# A nanobody against thioredoxin, residue by residue

The starting design was a nanobody modelled against thioredoxin from Oscillospiraceae, with its framework lying along a target helix and its three binding loops (CDRs) meeting the neighbouring surface.

Target sequence: MIVNLDKNSFKTAIQSEKPILVDFWASWCAPCMMQGEILHQLDEKYPDLQIGKVNVDENRELAMQFRVDSIPTMILFKNNKPLELLIGLRPTDALLELFKKHGASV

Starting nanobody: EVQLVESGGGLVQAGGSLRLFCAASGFTVSDYIIAWLRQAPGKRREWVALIFARGSTDYADSVKDRFTISRDNAKNTVSLQMNSLKPEDTAIYFCARVDERNRILWGQGTQVTVSS

In silico complex, binder last:
Amino acid sequence: MIVNLDKNSFKTAIQSEKPILVDFWASWCAPCMMQGEILHQLDEKYPDLQIGKVNVDENRELAMQFRVDSIPTMILFKNNKPLELLIGLRPTDALLELFKKHGASV
Amino acid sequence: EVQLVESGGGLVQAGGSLRLFCAASGFTVSDYIIAWLRQAPGKRREWVALIFARGSTDYADSVKDRFTISRDNAKNTVSLQMNSLKPEDTAIYFCARVDERNRILWGQGTQVTVSS
Repeated sequence: MIVNLDKNSFKTAIQSEKPILVDFWASWCAPCMMQGEILHQLDEKYPDLQIGKVNVDENRELAMQFRVDSIPTMILFKNNKPLELLIGLRPTDALLELFKKHGASV
Repeated sequence: EVQLVESGGGLVQAGGSLRLFCAASGFTVSDYIIAWLRQAPGKRREWVALIFARGSTDYADSVKDRFTISRDNAKNTVSLQMNSLKPEDTAIYFCARVDERNRILWGQGTQVTVSS
């Protein structure tokens, strides 16, 4: 499931006992659009994987809090802890490996 | 002196095949993410295929199972094999290098025209 996050829903989403991958993106960022389609394809094949999207132009405070200085950046959270930091485009197989590593059923 | 040059475009009938080539100079293709993108008349440029430095590939839904991106390290080229072509695939095709800071180096483009 892919959900758009703001500062309030982000706080709740990262508390999940299941891993959630949070994608920091912006509409002017061409590699972000590429990553977004990869995430959409992943969600279609594995709908139980948790994916959050944070638009950095609408959520500058969150982007600053996590020191996001280039996009796309993805952070995998579980139990309120950041577990993986991914700077730049990542392929489907790399994302699946990280979900499996942190206990997702794929 | 760093550049990408596309070739292999042309006119082809629907259902046909075409192979595009992207020749790199001034850098090694296997050190970067290489992408194919396309721009149809009156439309925004859209991505088509990616090959990552480690060899993993991803495709846009519209071309999945019809197009194949591959890399020839000896020739320092990336190619796009396009099968089962449709008129909707008509576009200028670009190859691009995406670096670790997400900056894009564009090629000049090659025209692909698919007639019905």

Numbering is sequential along each chain, and residues belong to the nanobody unless labelled as the target's. Leu37, Trp47 and Leu50 gathered around target Met34. Ile33 and Phe52 met target Leu89, CDR2 followed the target from Pro91 to Asp93, and CDR3 reached target Pro31.

All structures and binding effects described here were computed by a prediction model, not measured in a laboratory. Each mutant was made from, and compared with, the best design so far, called the incumbent.

## The CDR2 and CDR3 contacts

The first mutant, S56K/V98F, changed Ser56, which touched target Pro91 and hydrogen-bonded to target Asp93, and Val98, which grazed target Leu89. It was predicted to bind far worse, with no reliable placement on the target. Either larger side chain may have crowded the interface.

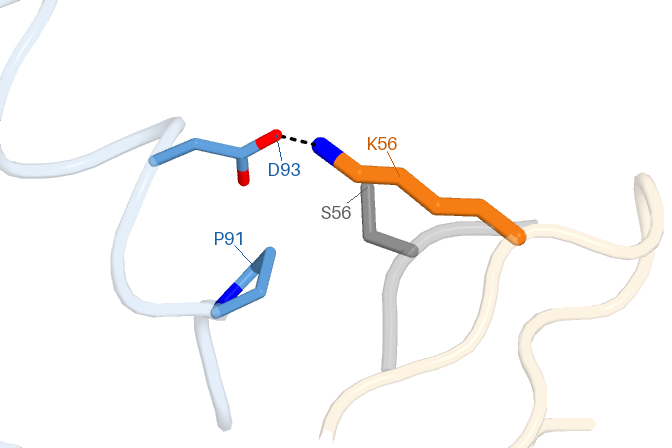
S56K beside target Pro91 and Asp93, with the old side chain gray, the new one orange and target residues blue. Only one of the repeated predictions is pictured each time, with dashes for its possible hydrogen bonds; the text follows the consensus of the predictions, so the two can differ.

N102G removed a CDR3 side chain that rested on target Pro31 and hydrogen-bonded to the backbone of target Ile71. This mutant came out far behind in the prediction and lacked a dependable pose. Glycine probably left a gap and loosened the loop.

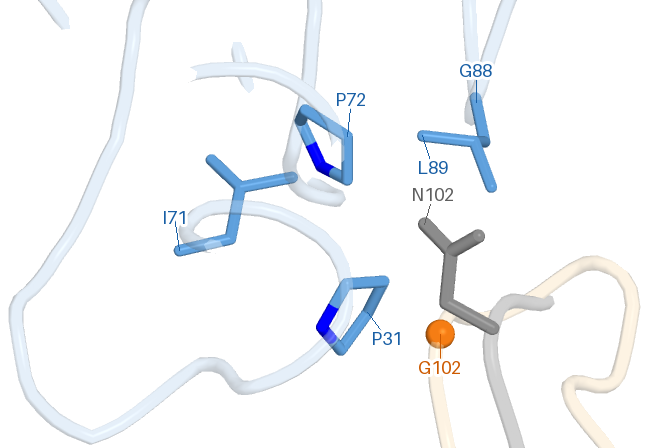
N102G with target Pro31, Ile71 and Pro72.

In CDR2, Y59R altered a residue whose backbone hydrogen-bonded to target Gln41. Predicted binding was much worse, and the docking became uncertain. A backbone bond does not explain this, although the tyrosine ring may have supported the nanobody's local structure.

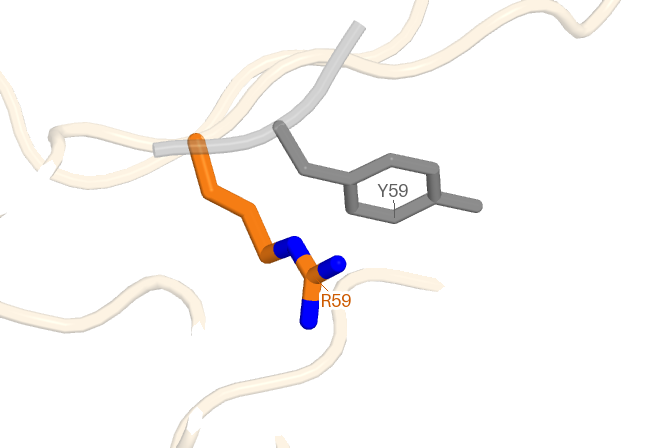
Y59R, with no target residue close enough to be drawn.

D58Y replaced an aspartate that lay against target Ile38 and Pro91 and hydrogen-bonded to both the backbone and side chain of target Thr92. The prediction put it far behind, without a convincing complex. A bulky ring presumably could not reproduce the carboxylate's bonding geometry.

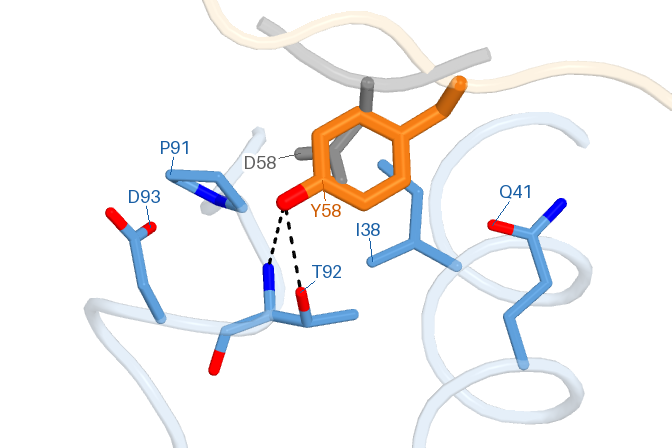
D58Y among target Ile38, Pro91 and Thr92.

## Around target Leu89

I33L moved the branch point of the CDR1 side chain touching target Leu89. The mutant was predicted to bind far worse and could not be placed reliably. Since both residues are equally large and hydrophobic, shape probably mattered.

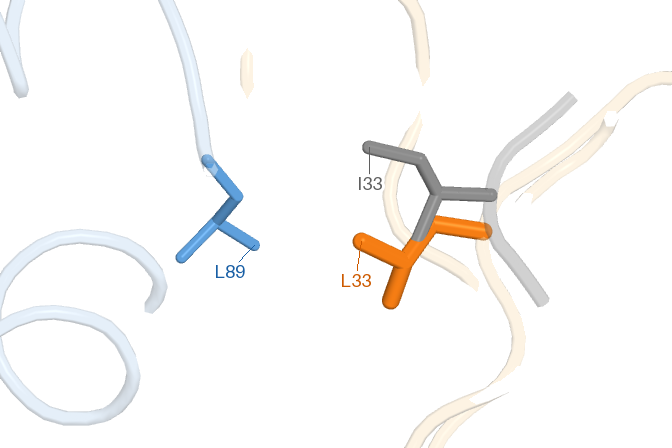
I33L next to target Leu89.

I33Y offered target Leu89 an aromatic ring in place of the same isoleucine. It too fell far behind in the prediction, with no settled orientation. Together, the two mutants suggested a preference for a compact, beta-branched side chain.

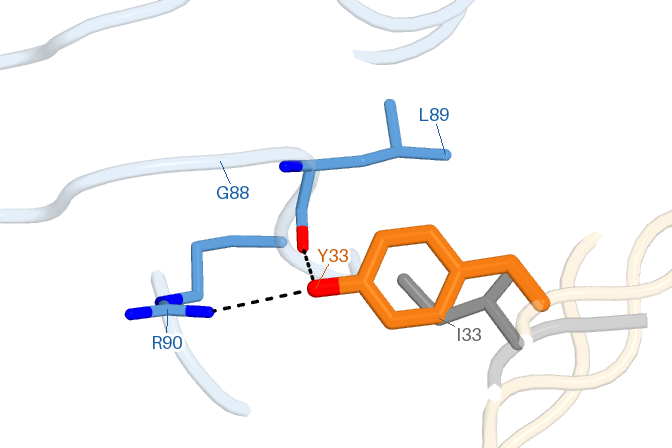
I33Y near target Gly88, Leu89 and Arg90.

F52I/D58L exchanged the ring spanning target Leu89, Arg90 and Pro91, along with the aspartate bonded to target Thr92. Modelled binding was far worse, and no trustworthy pose emerged. Leucine's side chain cannot hydrogen-bond and isoleucine covers less surface than phenylalanine, so either could have been responsible.

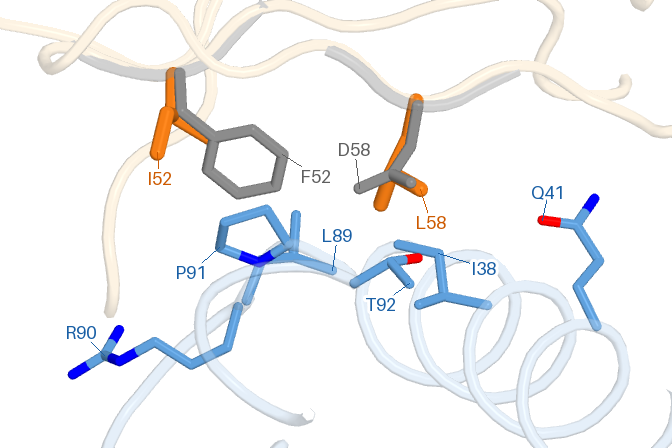
F52I/D58L laid onto the incumbent's pose, with target Ile38 and Leu89 through Thr92.

## The backbone at target Thr92 and Ile71

D58N/N102R changed the hydrogen-bonding partners of target Thr92 and Ile71. It came out about level in the prediction and was not kept. Asn58 preserved the bonds to target Thr92 but lost target Pro91. Arg102 touched target Ser70 and Ile71 and retained the backbone bond, while Val98 gained contact with target Pro31. Conserving the hydrogen bonds may have made the pair tolerable.

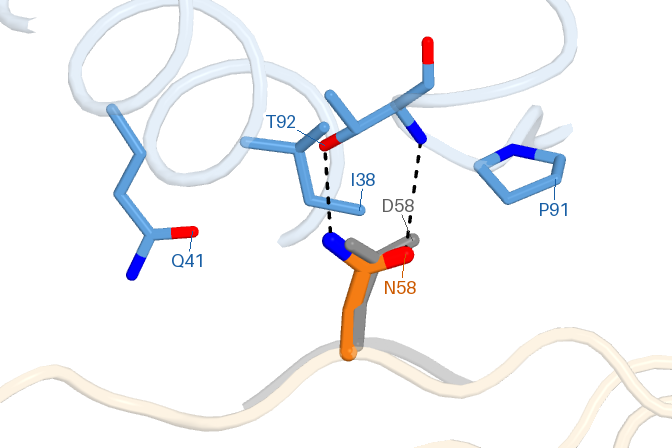
D58N with target Ile38, Pro91 and Thr92.

D58T put a branched alcohol in place of the carboxylate facing target Thr92. This mutant was predicted to bind worse. Thr58 only brushed target Ile38 and Gln41, Ser56 lost its contacts, and Trp47 parted from target Ile38, although Asn102 settled against target Ile71 and Pro72. Threonine's hydroxyl probably could not reach target Thr92.

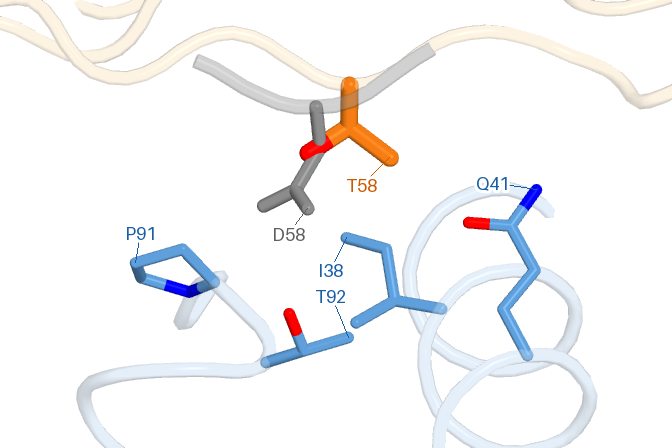
D58T amid target Ile38, Gln41, Pro91 and Thr92.

With D58L/N102V, the side chains bonded to target Thr92 and Ile71 both became hydrocarbons. The pair finished far behind in the prediction, its position unresolved. Lost hydrogen bonding was a plausible cause, though neither mutation was tested alone.

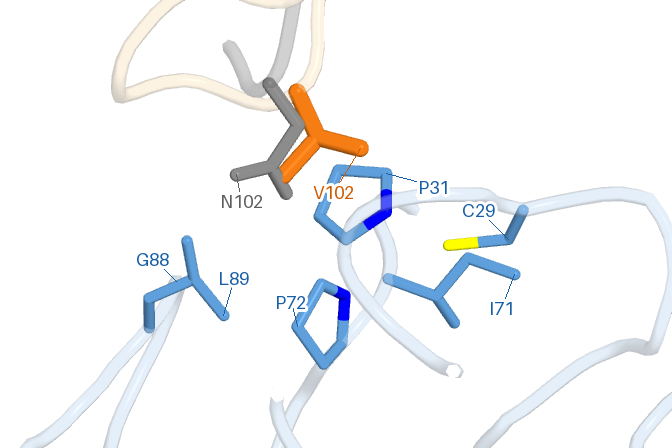
N102V near target Cys29, Pro31 and Ile71.

N102W substituted tryptophan for the asparagine between target Pro31 and Ile71. Much worse binding was predicted, with no credible docking. The rigid indole may have been too wide for a site that had accommodated flexible arginine.

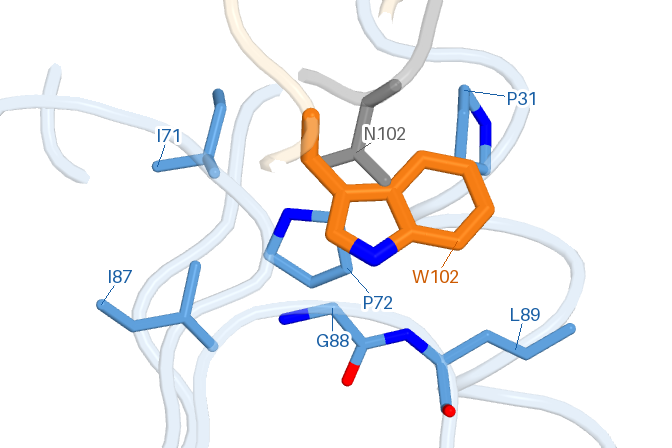
N102W with target Pro31, Ile71, Pro72 and Ile87.

F52H/N102E made the ring over target Leu89 to Pro91 more polar and gave the partner of target Ile71 a negative charge. It trailed far behind in the prediction and yielded no firm pose. Poorer hydrophobic contact or a partly buried carboxylate could each have contributed.

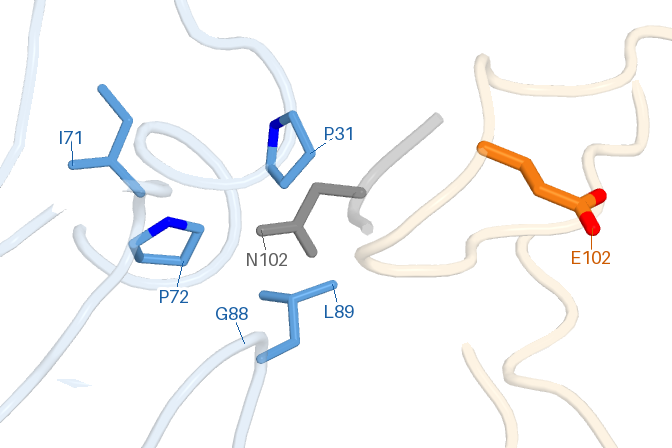
N102E laid onto the incumbent's pose, beside target Pro31, Ile71 and Pro72.

## Along the target helix

L50N replaced a CDR2 leucine that leaned on target Met34. The mutant was predicted to bind far worse, leaving its placement in doubt. A polar amide probably suited the hydrophobic cluster around the methionine poorly.

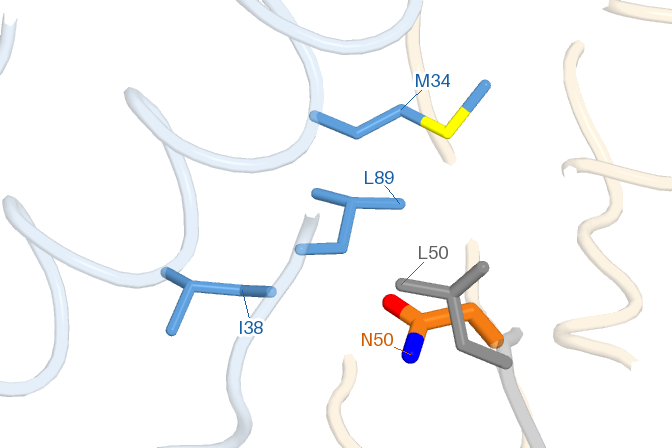
L50N facing target Met34, Ile38 and Leu89.

D58E/I104T lengthened the acid between target Ile38 and Thr92 and shortened a CDR3 residue touching target Pro31. It came out ahead in the prediction and replaced the starting design as incumbent. Glu58 kept the aspartate's contacts and also nestled against target Thr92, Thr104 made no lasting contact, and Glu100 reached target Gly88. The Asn102 hydrogen bond disappeared, as did packing of Trp47 with target Ile38 and of Asp61 with target Gln41. Glutamate's reach may have helped, but the two mutations were not separated.

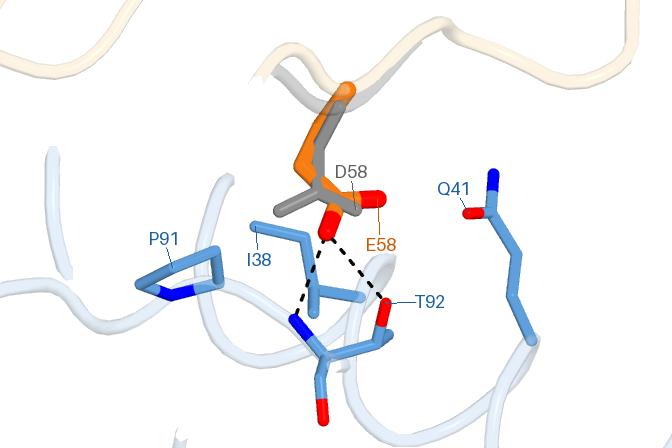
D58E between target Ile38, Gln41, Pro91 and Thr92.

S56I/E58L placed hydrophobic residues where the new incumbent hydrogen-bonded to target Asp93 and Thr92. Predicted binding was far worse, without a well-defined complex. Every mutant carrying Leu58 had fared this way, which cast suspicion on leucine without clearing Ile56.

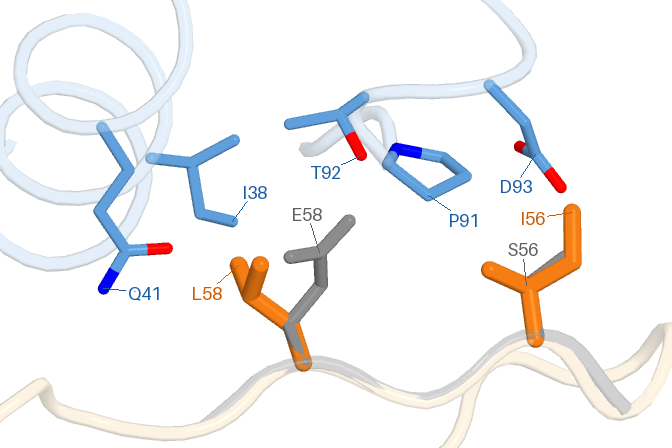
S56I/E58L laid onto the incumbent's pose, with target Ile38, Pro91, Thr92 and Asp93.

Y59H put a smaller ring on the residue whose backbone bonded to target Gln41. The mutant came out behind in the prediction. That bond survived and Asp61 regained its packing with target Gln41, so the contacts did not account for the loss. Histidine may have only partly filled a structural role of tyrosine.

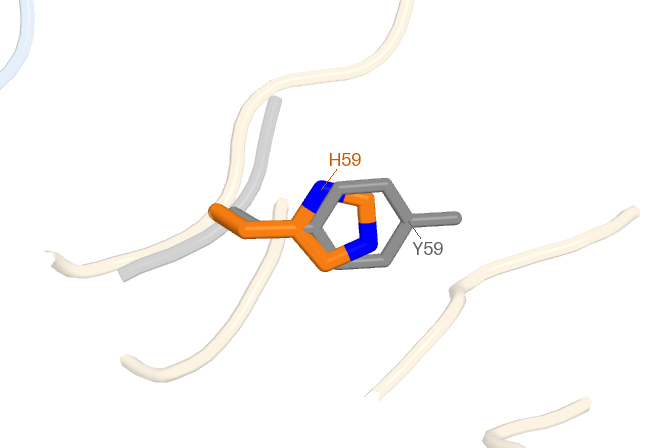
Y59H, with no target residue near enough to appear.

## Around target Pro91 and Asp93

S56V removed the hydroxyl of the serine that touched target Pro91 and bonded to target Asp93. It was predicted to bind better and was carried forward with D58E/I104T. Val56 kept only the proline contact. Ala35 met target Met34, Asp61 lay against target Gln41, and Trp47 recovered target Ile38 while losing its bond to target Glu37. Glu100 left target Gly88. A small hydrophobic group against the proline ring was apparently worth more than serine's hydrogen bond.

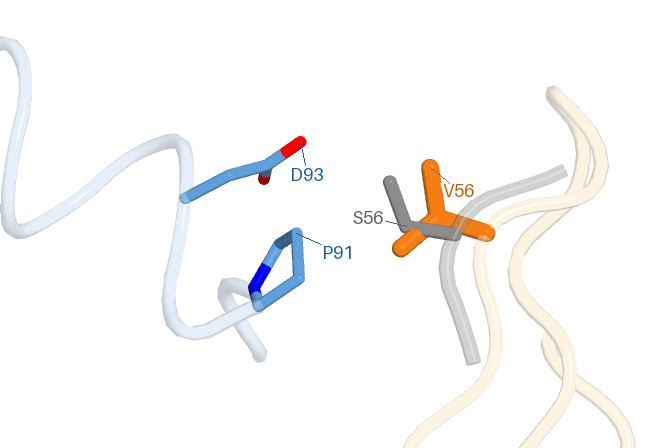
S56V beside target Pro91 and Asp93.

F52Y/V98L added a hydroxyl to the ring over target Leu89 to Pro91 and enlarged the valine that now touched target Pro31 and Leu89. The prediction left it far behind, with no secure pose. One or both sites probably lacked room for extra atoms.

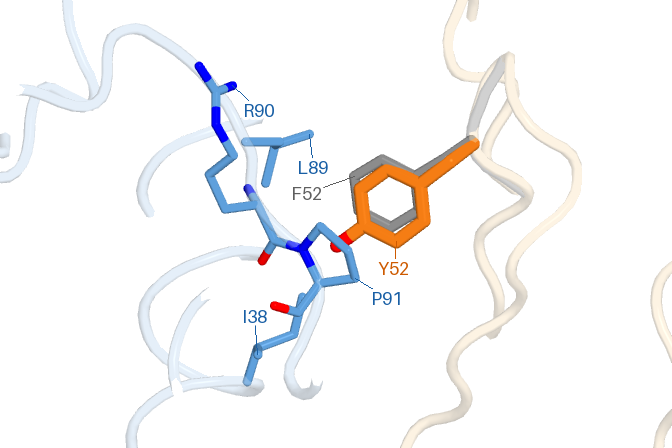
F52Y laid onto the incumbent's pose, with target Ile38, Leu89, Arg90 and Pro91.

R54E reversed the charge of a CDR2 residue that formed a salt bridge with target Asp93 in the incumbent. The mutant came out ahead in the prediction and was kept. Glu54 had no persistent target contact, Asn102 gained a hydrogen bond to target Ser70, and Asp61 bonded to target Gln41 through its backbone instead of its side chain. These distant shifts did not clearly explain why giving up a salt bridge helped.

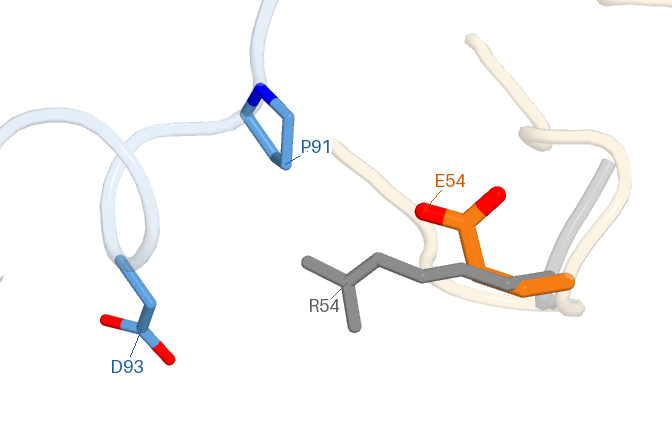
R54E near target Pro91 and Asp93.

## The whole interface

The best design overall carried R54E/S56V/D58E/I104T. It was predicted to bind far better than the starting design, through a confidently modelled interface.

Final nanobody: EVQLVESGGGLVQAGGSLRLFCAASGFTVSDYIIAWLRQAPGKRREWVALIFAEGVTEYADSVKDRFTISRDNAKNTVSLQMNSLKPEDTAIYFCARVDERNRTLWGQGTQVTVSS

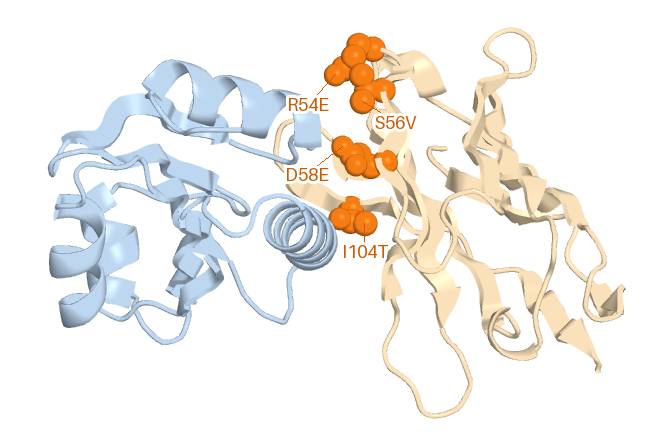
The final complex, with the target pale blue, the nanobody pale orange and side chains that differ from the start as orange spheres.

The predictions favored closely fitted hydrophobic surfaces: Ala35, Leu37, Trp47 and Leu50 around target Met34, Ile33, Phe52 and Val98 around target Leu89, and valine at position 56 against target Pro91. They also favored a carboxylate, or perhaps an amide, at position 58 to hydrogen-bond with target Thr92, and a slender polar side chain at 102 for the backbone of target Ile71. Tyrosine was preferred at 59 despite touching the target only through its backbone, and position 54 needed no salt bridge.

The changes to avoid, by the same predictions, were a polar residue at 50, a reshaped side chain at 33, threonine or a hydrophobic residue at 58, and glycine or tryptophan at 102. Replacing Phe52 or enlarging Val98 also looked unfavorable, although that evidence came only from double mutants.